# Fitting a nanobody to a bacterial DUF4375 domain

A surface that mixes charges, amides, exposed backbone and small nonpolar patches poses a problem: a binder must cover the nonpolar parts without leaving polar groups buried and unpaired. This bacterial DUF4375 domain-containing protein presented such a surface to a 113-residue nanobody.

Target sequence: MNKLDAQSVIEELEAEINNGGLDQYFTNSAGDRAHQAVRALRAVRAEHTATIIERAIAKFPNALVPGERDLRLDILEDLSPHGDLFAAEDAAFLEYRDDLAGLVAAYLERT

Starting nanobody: QVQLQESGGGLVQAGGSLRLSCAASGNTSGILRYGWYRQAPGKEREFVAAILRVGKIFYADSVKGRFTISRDNAKNTVYLQMNSLKPEDTAVYYCASNYLEYWGQGTQVTVSS

Predicted structure:
């Protein structure tokens, strides 16, 4: 994964969670790249945040988030009928234990 | 740019209540999430509550059932109603927005035993 893709994936994740939480993230096209988001978070050394997203992903069957949005929406309707399945992970993410902006900036500066 | 200004802090006896306000100004349109954080002397900053643009609300376990976050979109203002206050709630309370990019200057809350 190149550095610009890692930045883009993390920014998209942040924008969705800050707007409407992980339920919104997985509902929208940003969720197509959920597994890439975990890899990007680990690449920038955002380990607390990566663990949070992995916990959310583990709630999907076989810990696999479908890349096809229609399939993902069908699964979400079954798993999260009230939109609150990821409430604990949302709260943890919003604590910002990792300095994501600083970690991404440092990552982009490394050769 | 967004500016955030907290108000409503003060001295209160244990068991009492306070209501904090966070007024946002500047470029407040778009994806704005409000959070309340607090920091006691010698401690790390602690998450208190957040309200997302879509209206989802989150609380730290230590304040659930006692604190309520709310929003007035017409005034670009977020509130923190703090009930059943304890000495452990003593801290400077900060309002923050989006990705923790913008912070207010903080308002002191002191809860006497």
């Amino acid at each position: 994964m190149n550095k610009l893709d890692a930045q883009s994936v993390i920014e998209e994740l942040e924008a969705e969670i800050n707007n409407g939480g992980l339920d919104q993230y997985f509902t929208n096209s940003a969720g197509d790249r959920a597994h890439q988001a975990v890899r990007a978070l680990r690449a920038v050394r955002a380990e607390h945040t990566a663990t949070i997203i992995e916990r959310a992903i583990a709630k999907f069957p076989n810990a696999l988030v479908p890349g096809e949005r229609d399939l993902r929406l069908d699964i979400l309707e079954d798993l999260s009928p009230h939109g609150d399945l990821f409430a604990a992970e949302d709260a943890a993410f919003l604590e910002y234990r990792d300095d994501l902006a600083g970690l991404v900036a440092a990552y982009l500066e490394r050769t | 740019q967004v500016q955030l200004q907290e108000s409503g802090g003060g001295l209160v006896q244990a068991g009492g209540s306070l209501r904090l306000s966070c007024a946002a100004s500047g470029n407040t349109s778009g994806i704005l999430r409000y959070g309340w954080y607090r920091q006691a002397p010698g401690k790390e900053r602690e998450f208190v509550a957040a309200i997302l643009r879509v209206g989802k609300i989150f609380y730290a376990d230590s304040v659930k059932g006692r604190f309520t976050i709310s929003r007035d979109n017409a005034k670009n203002t977020v509130y923190l109603q703090m009930n059943s206050l304890k000495p452990e709630d003593t801290a400077v309370y900060y309002c923050a927005s989006n990705y923790l990019e913008y912070w207010g200057q903080g308002t002191q809350v002191t809860v006497s035993s």

On the target, helical E14, A15, N18 and N19 led into a loop at G20 and G21. Nearby lay helical A87, D90, A91, L94 and E95, followed by Y96. Numbering is sequential along each chain and follows no antibody scheme.

All structures and effects described here came from computational prediction, and none was measured. Each candidate was made from the best design so far, called the reference, and compared with it.

## R53D

In CDR2, binder R53 rested against target N19 and shared a backbone hydrogen bond with it. Relative to the reference, R53D was predicted to reduce binding sharply. No reliable pose emerged, so its contacts were unknown. A carboxylate may be unwelcome beside this acid-rich site. The starting design remained the reference.

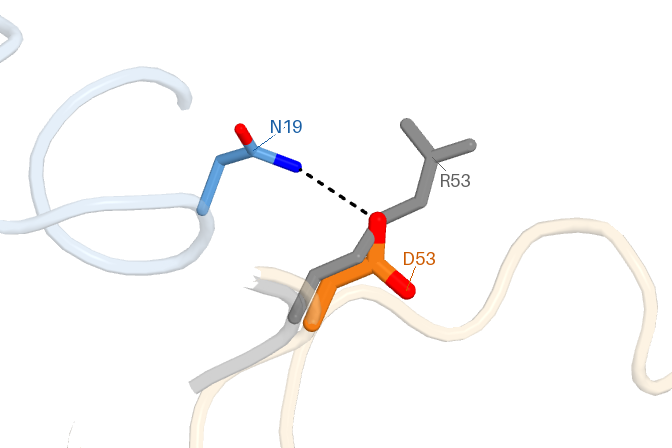
R53D beside target N19, with the old side chain gray, the new one orange and target residues blue. Here and below, any dashes link polar atoms that lie close in one sampled model; a bond that most other predictions lack is treated as absent in the text.

## F58V

Binder F58, also in CDR2, lay across target A87, D90, A91 and L94. For this binder, F58V helped predicted binding greatly. Valine kept D90, A91 and L94, while framework F47 gained packing on target A91 and L94 and a backbone hydrogen bond to E95. Although binder R33, L52 and V54 gave up some packing, removing the bulky ring probably let the framework settle against the helix. This candidate became the reference.

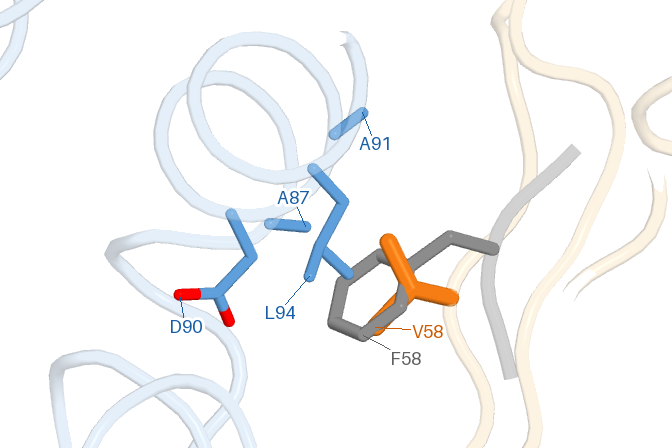
F58V with target A87, D90, A91 and L94.

## R53G/Y99S

Binder R53 contacted target N19, and Y99 in CDR3 packed against target E14 and N18. Against the target, R53G/Y99S made for a better binder in the model. G53 formed backbone hydrogen bonds with N18 as well as N19, while S99 hydrogen-bonded to E14 and touched Y96. Glycine's flexibility and serine's compact hydroxyl could each have helped, but their contributions were not separable. Both were carried forward.

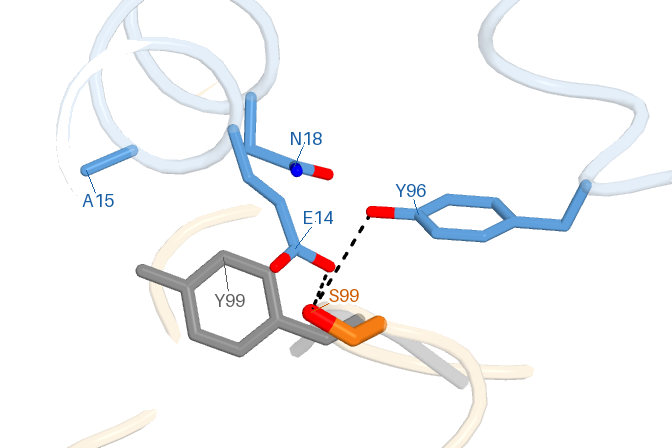
Y99S with target E14, A15, N18 and Y96.

## L52N/V58L

In CDR2, binder L52 packed against target N18, N19, G20 and L94, and V58 against D90, A91 and L94. For predicted binding, L52N/V58L was very harmful, and the model could not place the nanobody confidently. A polar amide at 52, extra bulk at 58 or both may have spoiled the fit. Neither mutation was kept.

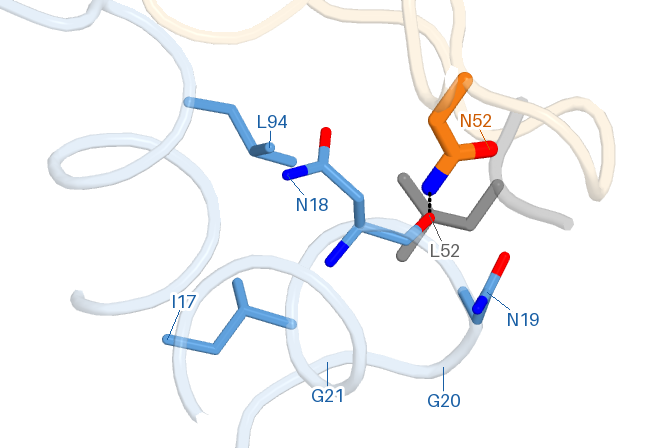
L52N with target I17, N18, N19, G20, G21 and L94.

## V54L

Binder V54 in CDR2 touched target N19 and paired with its backbone. According to the prediction, V54L made the binder much worse at holding the target. Leucine found no stable contact, and framework R45 lost its hydrogen bond to the backbone of target Y96. That distant loss suggested a shift of the whole nanobody, perhaps because short, β-branched valine better supported the CDR2 turn. Valine stayed.

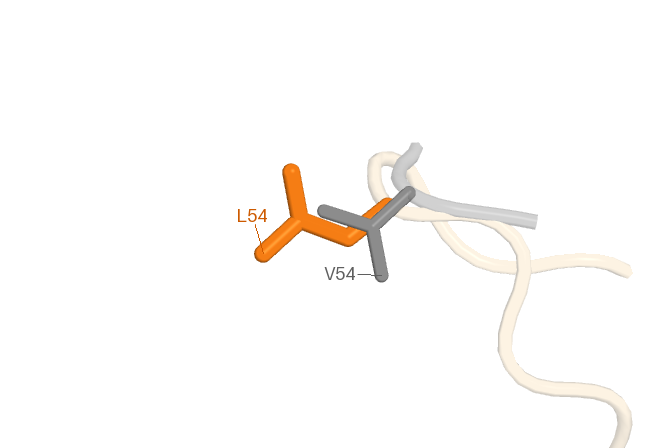
V54L, with the old binder laid onto the new pose and no target residue near enough to draw.

## R33Y

In CDR1, binder R33 packed against target N18 and hydrogen-bonded to it. R33Y did essentially nothing to predicted binding. Tyrosine lost that bond but packed on N18 and L94, and binder S99 gained a backbone hydrogen bond to N18. The gains and the loss apparently balanced, and the reference was unchanged.

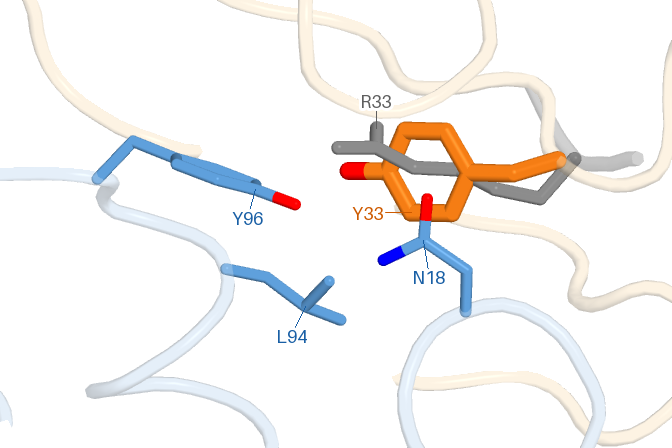
R33Y with target N18, L94 and Y96.

## Y59F/L100R

Binder Y59 in CDR2 only grazed target A91, whereas L100 in CDR3 packed on target Y96. Y59F/L100R hindered binding in the model. F59 remained peripheral, R100 made no lasting contact, and hydrogen bonds from binder R45 to the Y96 backbone and from binder S99 to E14 disappeared. Lost packing at 100 was the likelier cause, though the pair did not isolate it. Both were discarded.

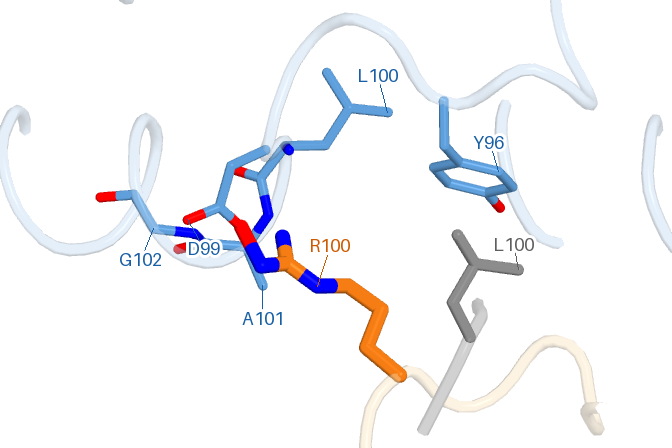
L100R with target Y96, D99, L100, A101 and G102.

## G53R/S99R

Binder G53 paired with the backbone of target N18 and N19, while S99 hydrogen-bonded to target E14 and touched Y96. G53R/S99R made for a worse predicted binder. R99 packed on E14 and Y96 and formed a salt bridge with E14, but R53 merely rested on N19, without the backbone bonds. An exposed salt bridge may have been poor compensation for that pairing. The reference stood.

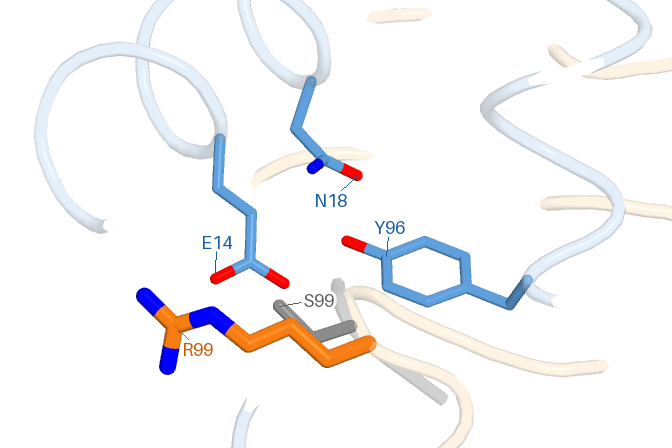
S99R with target E14, N18 and Y96.

## L52F/G53R

Binder L52 packed on target N18 through G20 and on L94, next to the backbone bonds of G53. L52F/G53R was very harmful to computed binding. Phenylalanine reached target G21 as well, and binder R33 and Y37 gained packing on L94. However, R53 had no steady contact, V54 lost N19 and V58 lost L94. The ring may have wedged CDR2 away, although arginine could share the blame. The pair was dropped.

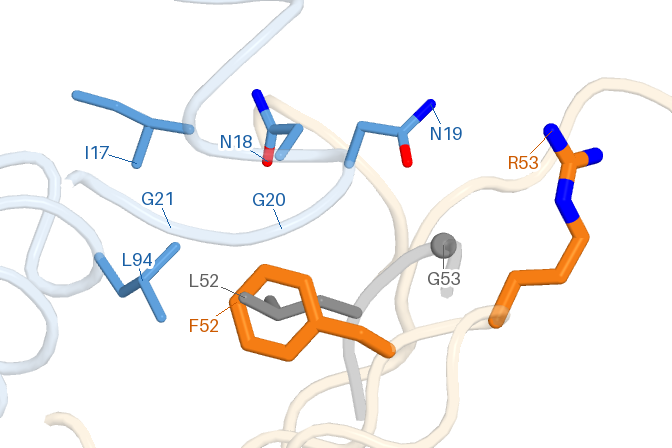
L52F/G53R with target I17, N18, N19, G20, G21 and L94.

## A50F/S99E

Binder A50 in CDR2 lay just within reach of target L94, and S99 engaged target E14 and Y96. The prediction was that A50F/S99E left the binder far worse at holding the target. F50 packed on A91 and L94, and binder R33 gained contacts with L94, but framework F47 lost L94 and R45 lost its bonds to the E95 and Y96 backbone. E99 touched only Y96. Crowding at 50 and repulsion from target E14 were both plausible, and neither mutation was retained.

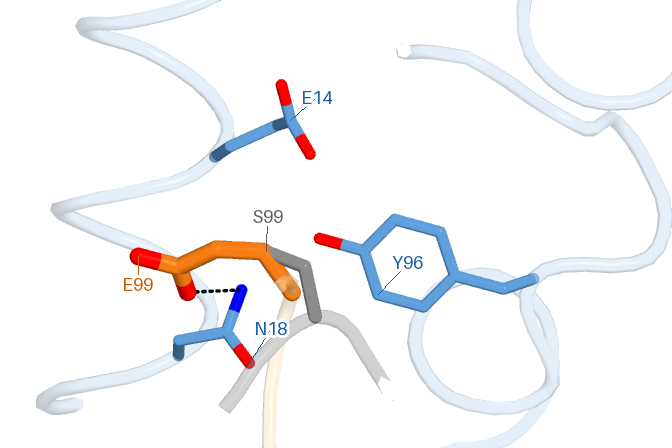
S99E with target E14, N18 and Y96.

## L52T/V58W

Binder L52 and V58 both touched target L94, the former also covering N18 through G20 and the latter D90 and A91. L52T/V58W greatly reduced predicted binding. T52 contacted only N19, bonding to its backbone, while W58 packed on G21, D90 and L94 and hydrogen-bonded to D90. Despite added packing elsewhere, binder K56 lost its salt bridge with D90, and R45 its backbone partners. The indole may have propped the interface open while threonine underfilled it. The reference held.

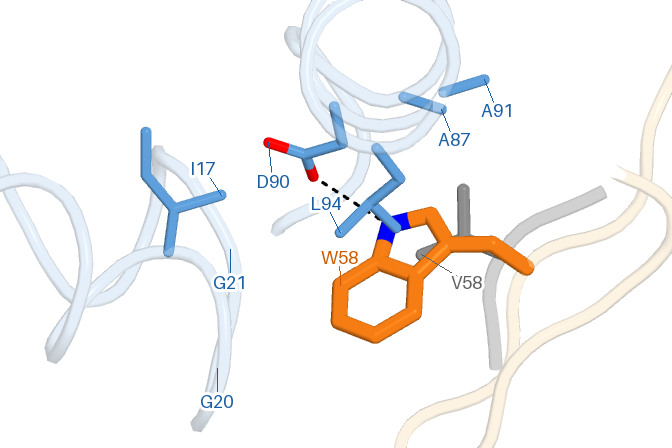
V58W with target I17, G20, G21, A87, D90, A91 and L94.

## Y59K

Binder Y59 sat at the rim, scarcely touching target A91. For this binder, Y59K was neutral in the model. Lysine was just as peripheral, which probably explained the tolerance. Binder S99 lost its hydrogen bond to target E14 without evident cost. Tyrosine was retained.

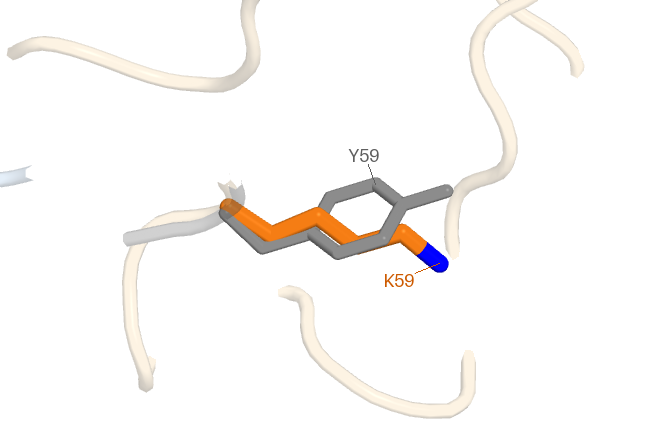
Y59K, with no target residue close enough to be drawn.

## L100T

Binder L100 leaned on the ring of target Y96. L100T made for an essentially unchanged binder in the prediction. Threonine still packed on Y96, as arginine had not, suggesting that a modest uncharged side chain sufficed. The reference kept leucine.

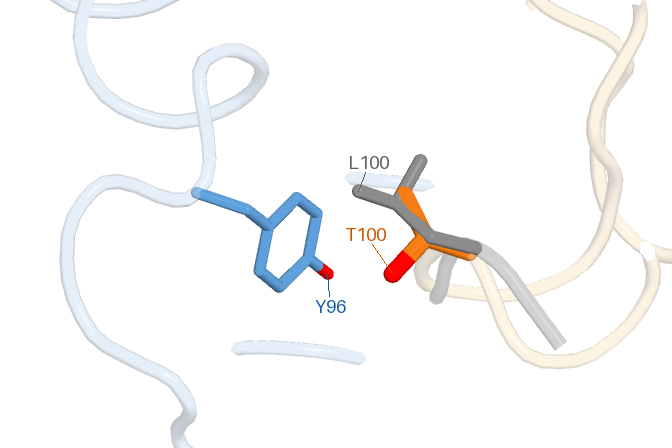
L100T beside target Y96.

## L52T/S99D

Binder L52 covered target N18 through G20 and L94, while S99 met target E14 and Y96. For modelled binding, L52T/S99D was severely harmful, and no dependable pose was found. Threonine removed nonpolar surface and aspartate introduced a like charge near E14, so either could have been responsible. Both were set aside.

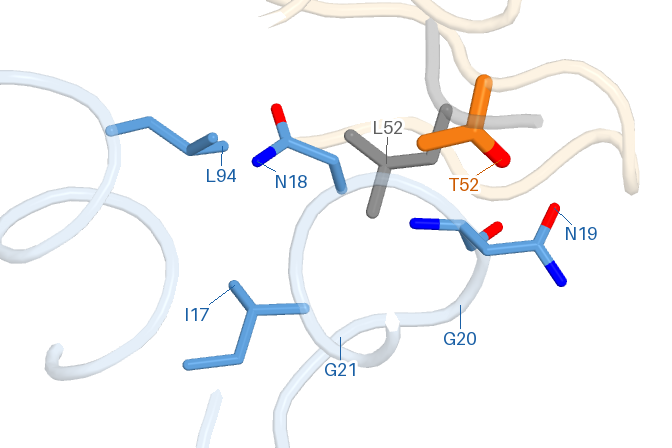
L52T, with the variant laid onto the earlier design's pose, near target I17, N18, N19, G20, G21 and L94.

## R33M

Binder R33 still lay against target N18 and donated a hydrogen bond to it. According to the prediction, R33M made the binder better at holding the target. Methionine kept the packing, and binder L32 gained target A15. Binder S99 left Y96 but gained a backbone hydrogen bond to N18. Since tyrosine had also removed the charge and allowed that bond without benefit, methionine's slim, flexible shape may have made the difference. This candidate became the reference.

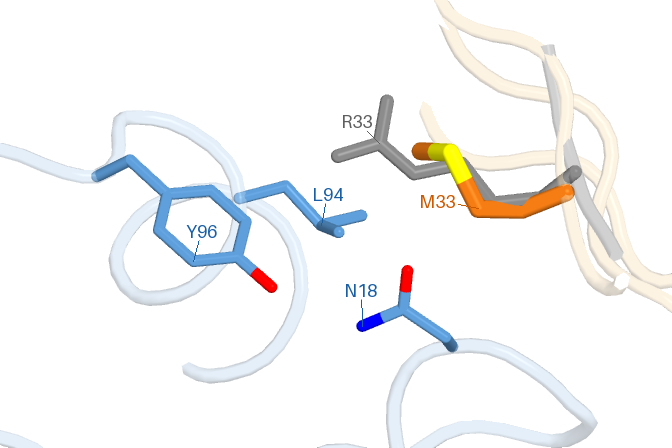
R33M with target N18, L94 and Y96.

## G53K

Binder G53 held target N18 and N19 through backbone hydrogen bonds. G53K had essentially no effect on predicted binding. Lysine gave up the N18 bond but kept the N19 bond and added packing there. Glycine was therefore apparently dispensable, provided the pairing with N19 survived. The reference did not change.

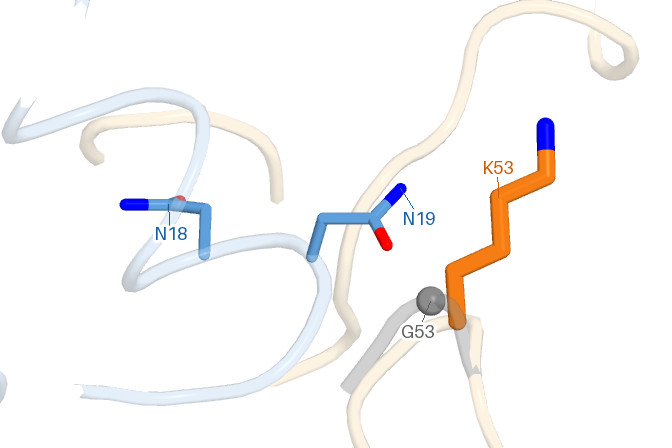
G53K with target N18 and N19.

## L52I

In this reference, binder L52 packed on target N18 and G20. L52I strongly hindered predicted binding. Isoleucine touched the same residues, and binder K56 gained a bond to the G20 backbone, but the backbone bonds from G53 to N18 and from V54 to N19 were lost, as was L32's contact with A15. Because these side chains are isomers, shape was the likely cause: branching nearer the backbone may have pushed the loop out of register. Leucine stayed.

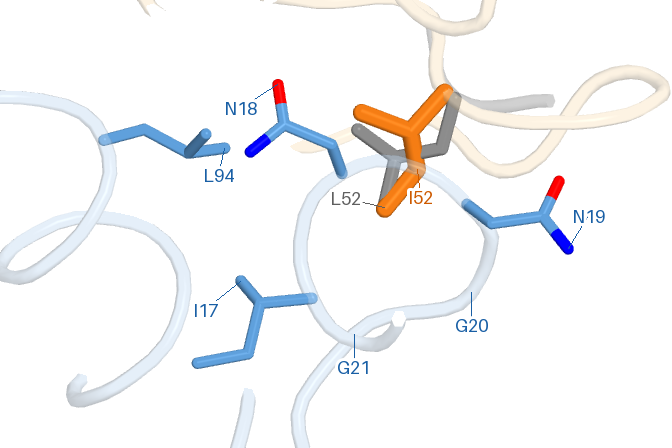
L52I with target I17, N18, N19, G20, G21 and L94.

## L32V

Binder L32 in CDR1 packed on target A15 and N18. For predicted binding, L32V was inconsequential. Valine touched N19 instead, so one small contact patch seemed to substitute for another. The mutation was not adopted.

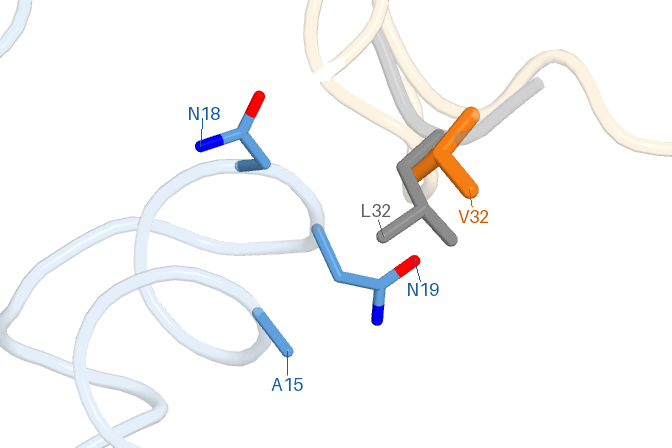
L32V with target A15, N18 and N19.

## The resulting design

The best design was R33M/R53G/F58V/Y99S. It had a confidently modelled interface and was predicted to bind far better than the starting nanobody.

Its sequence: QVQLQESGGGLVQAGGSLRLSCAASGNTSGILMYGWYRQAPGKEREFVAAILGVGKIVYADSVKGRFTISRDNAKNTVYLQMNSLKPEDTAVYYCASNSLEYWGQGTQVTVSS

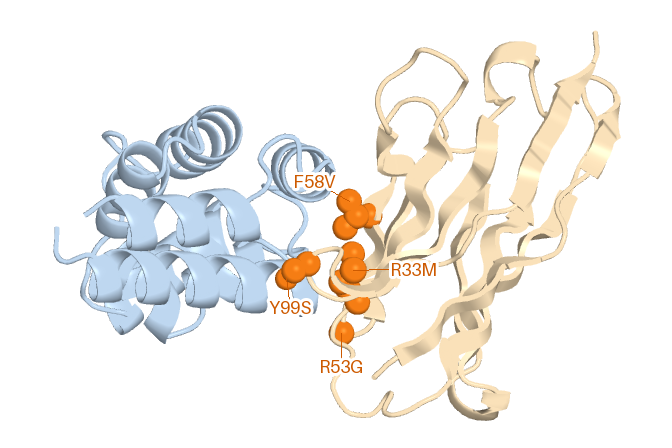
The whole final complex, with the target pale blue, the binder pale orange and side chains that differ from the start as orange spheres.

## What this target wants from a binder

The predictions favored a close fit to the target's backbone. Binder positions 52 to 54 carried the contact with target N18 through G20. Leucine was preferred at 52, where every replacement, alone or paired, fared far worse. Glycine or lysine suited 53, and valine suited 54.

On the other side, valine at binder position 58 covered target D90, A91 and L94, with F47 packed alongside. Binder Y37 and R45 bonded to the target backbone from L94 to Y96, and K56 paired with D90. These four residues were never varied, so their importance rested on contacts alone.

Around target E14, N18 and Y96, the models favored methionine at binder position 33, serine at 99 (introduced together with G53), and leucine or threonine at 100. Positions 32 and 59 showed some latitude.

The predictions argued against aspartate at 53, leucine at 54 and phenylalanine at 58. On the weaker evidence of paired mutations, they also discouraged bulk at 50, charge at 99 and arginine at 100. New side-chain contacts rarely appeared to repay the loss of hydrogen bonds to the target's backbone.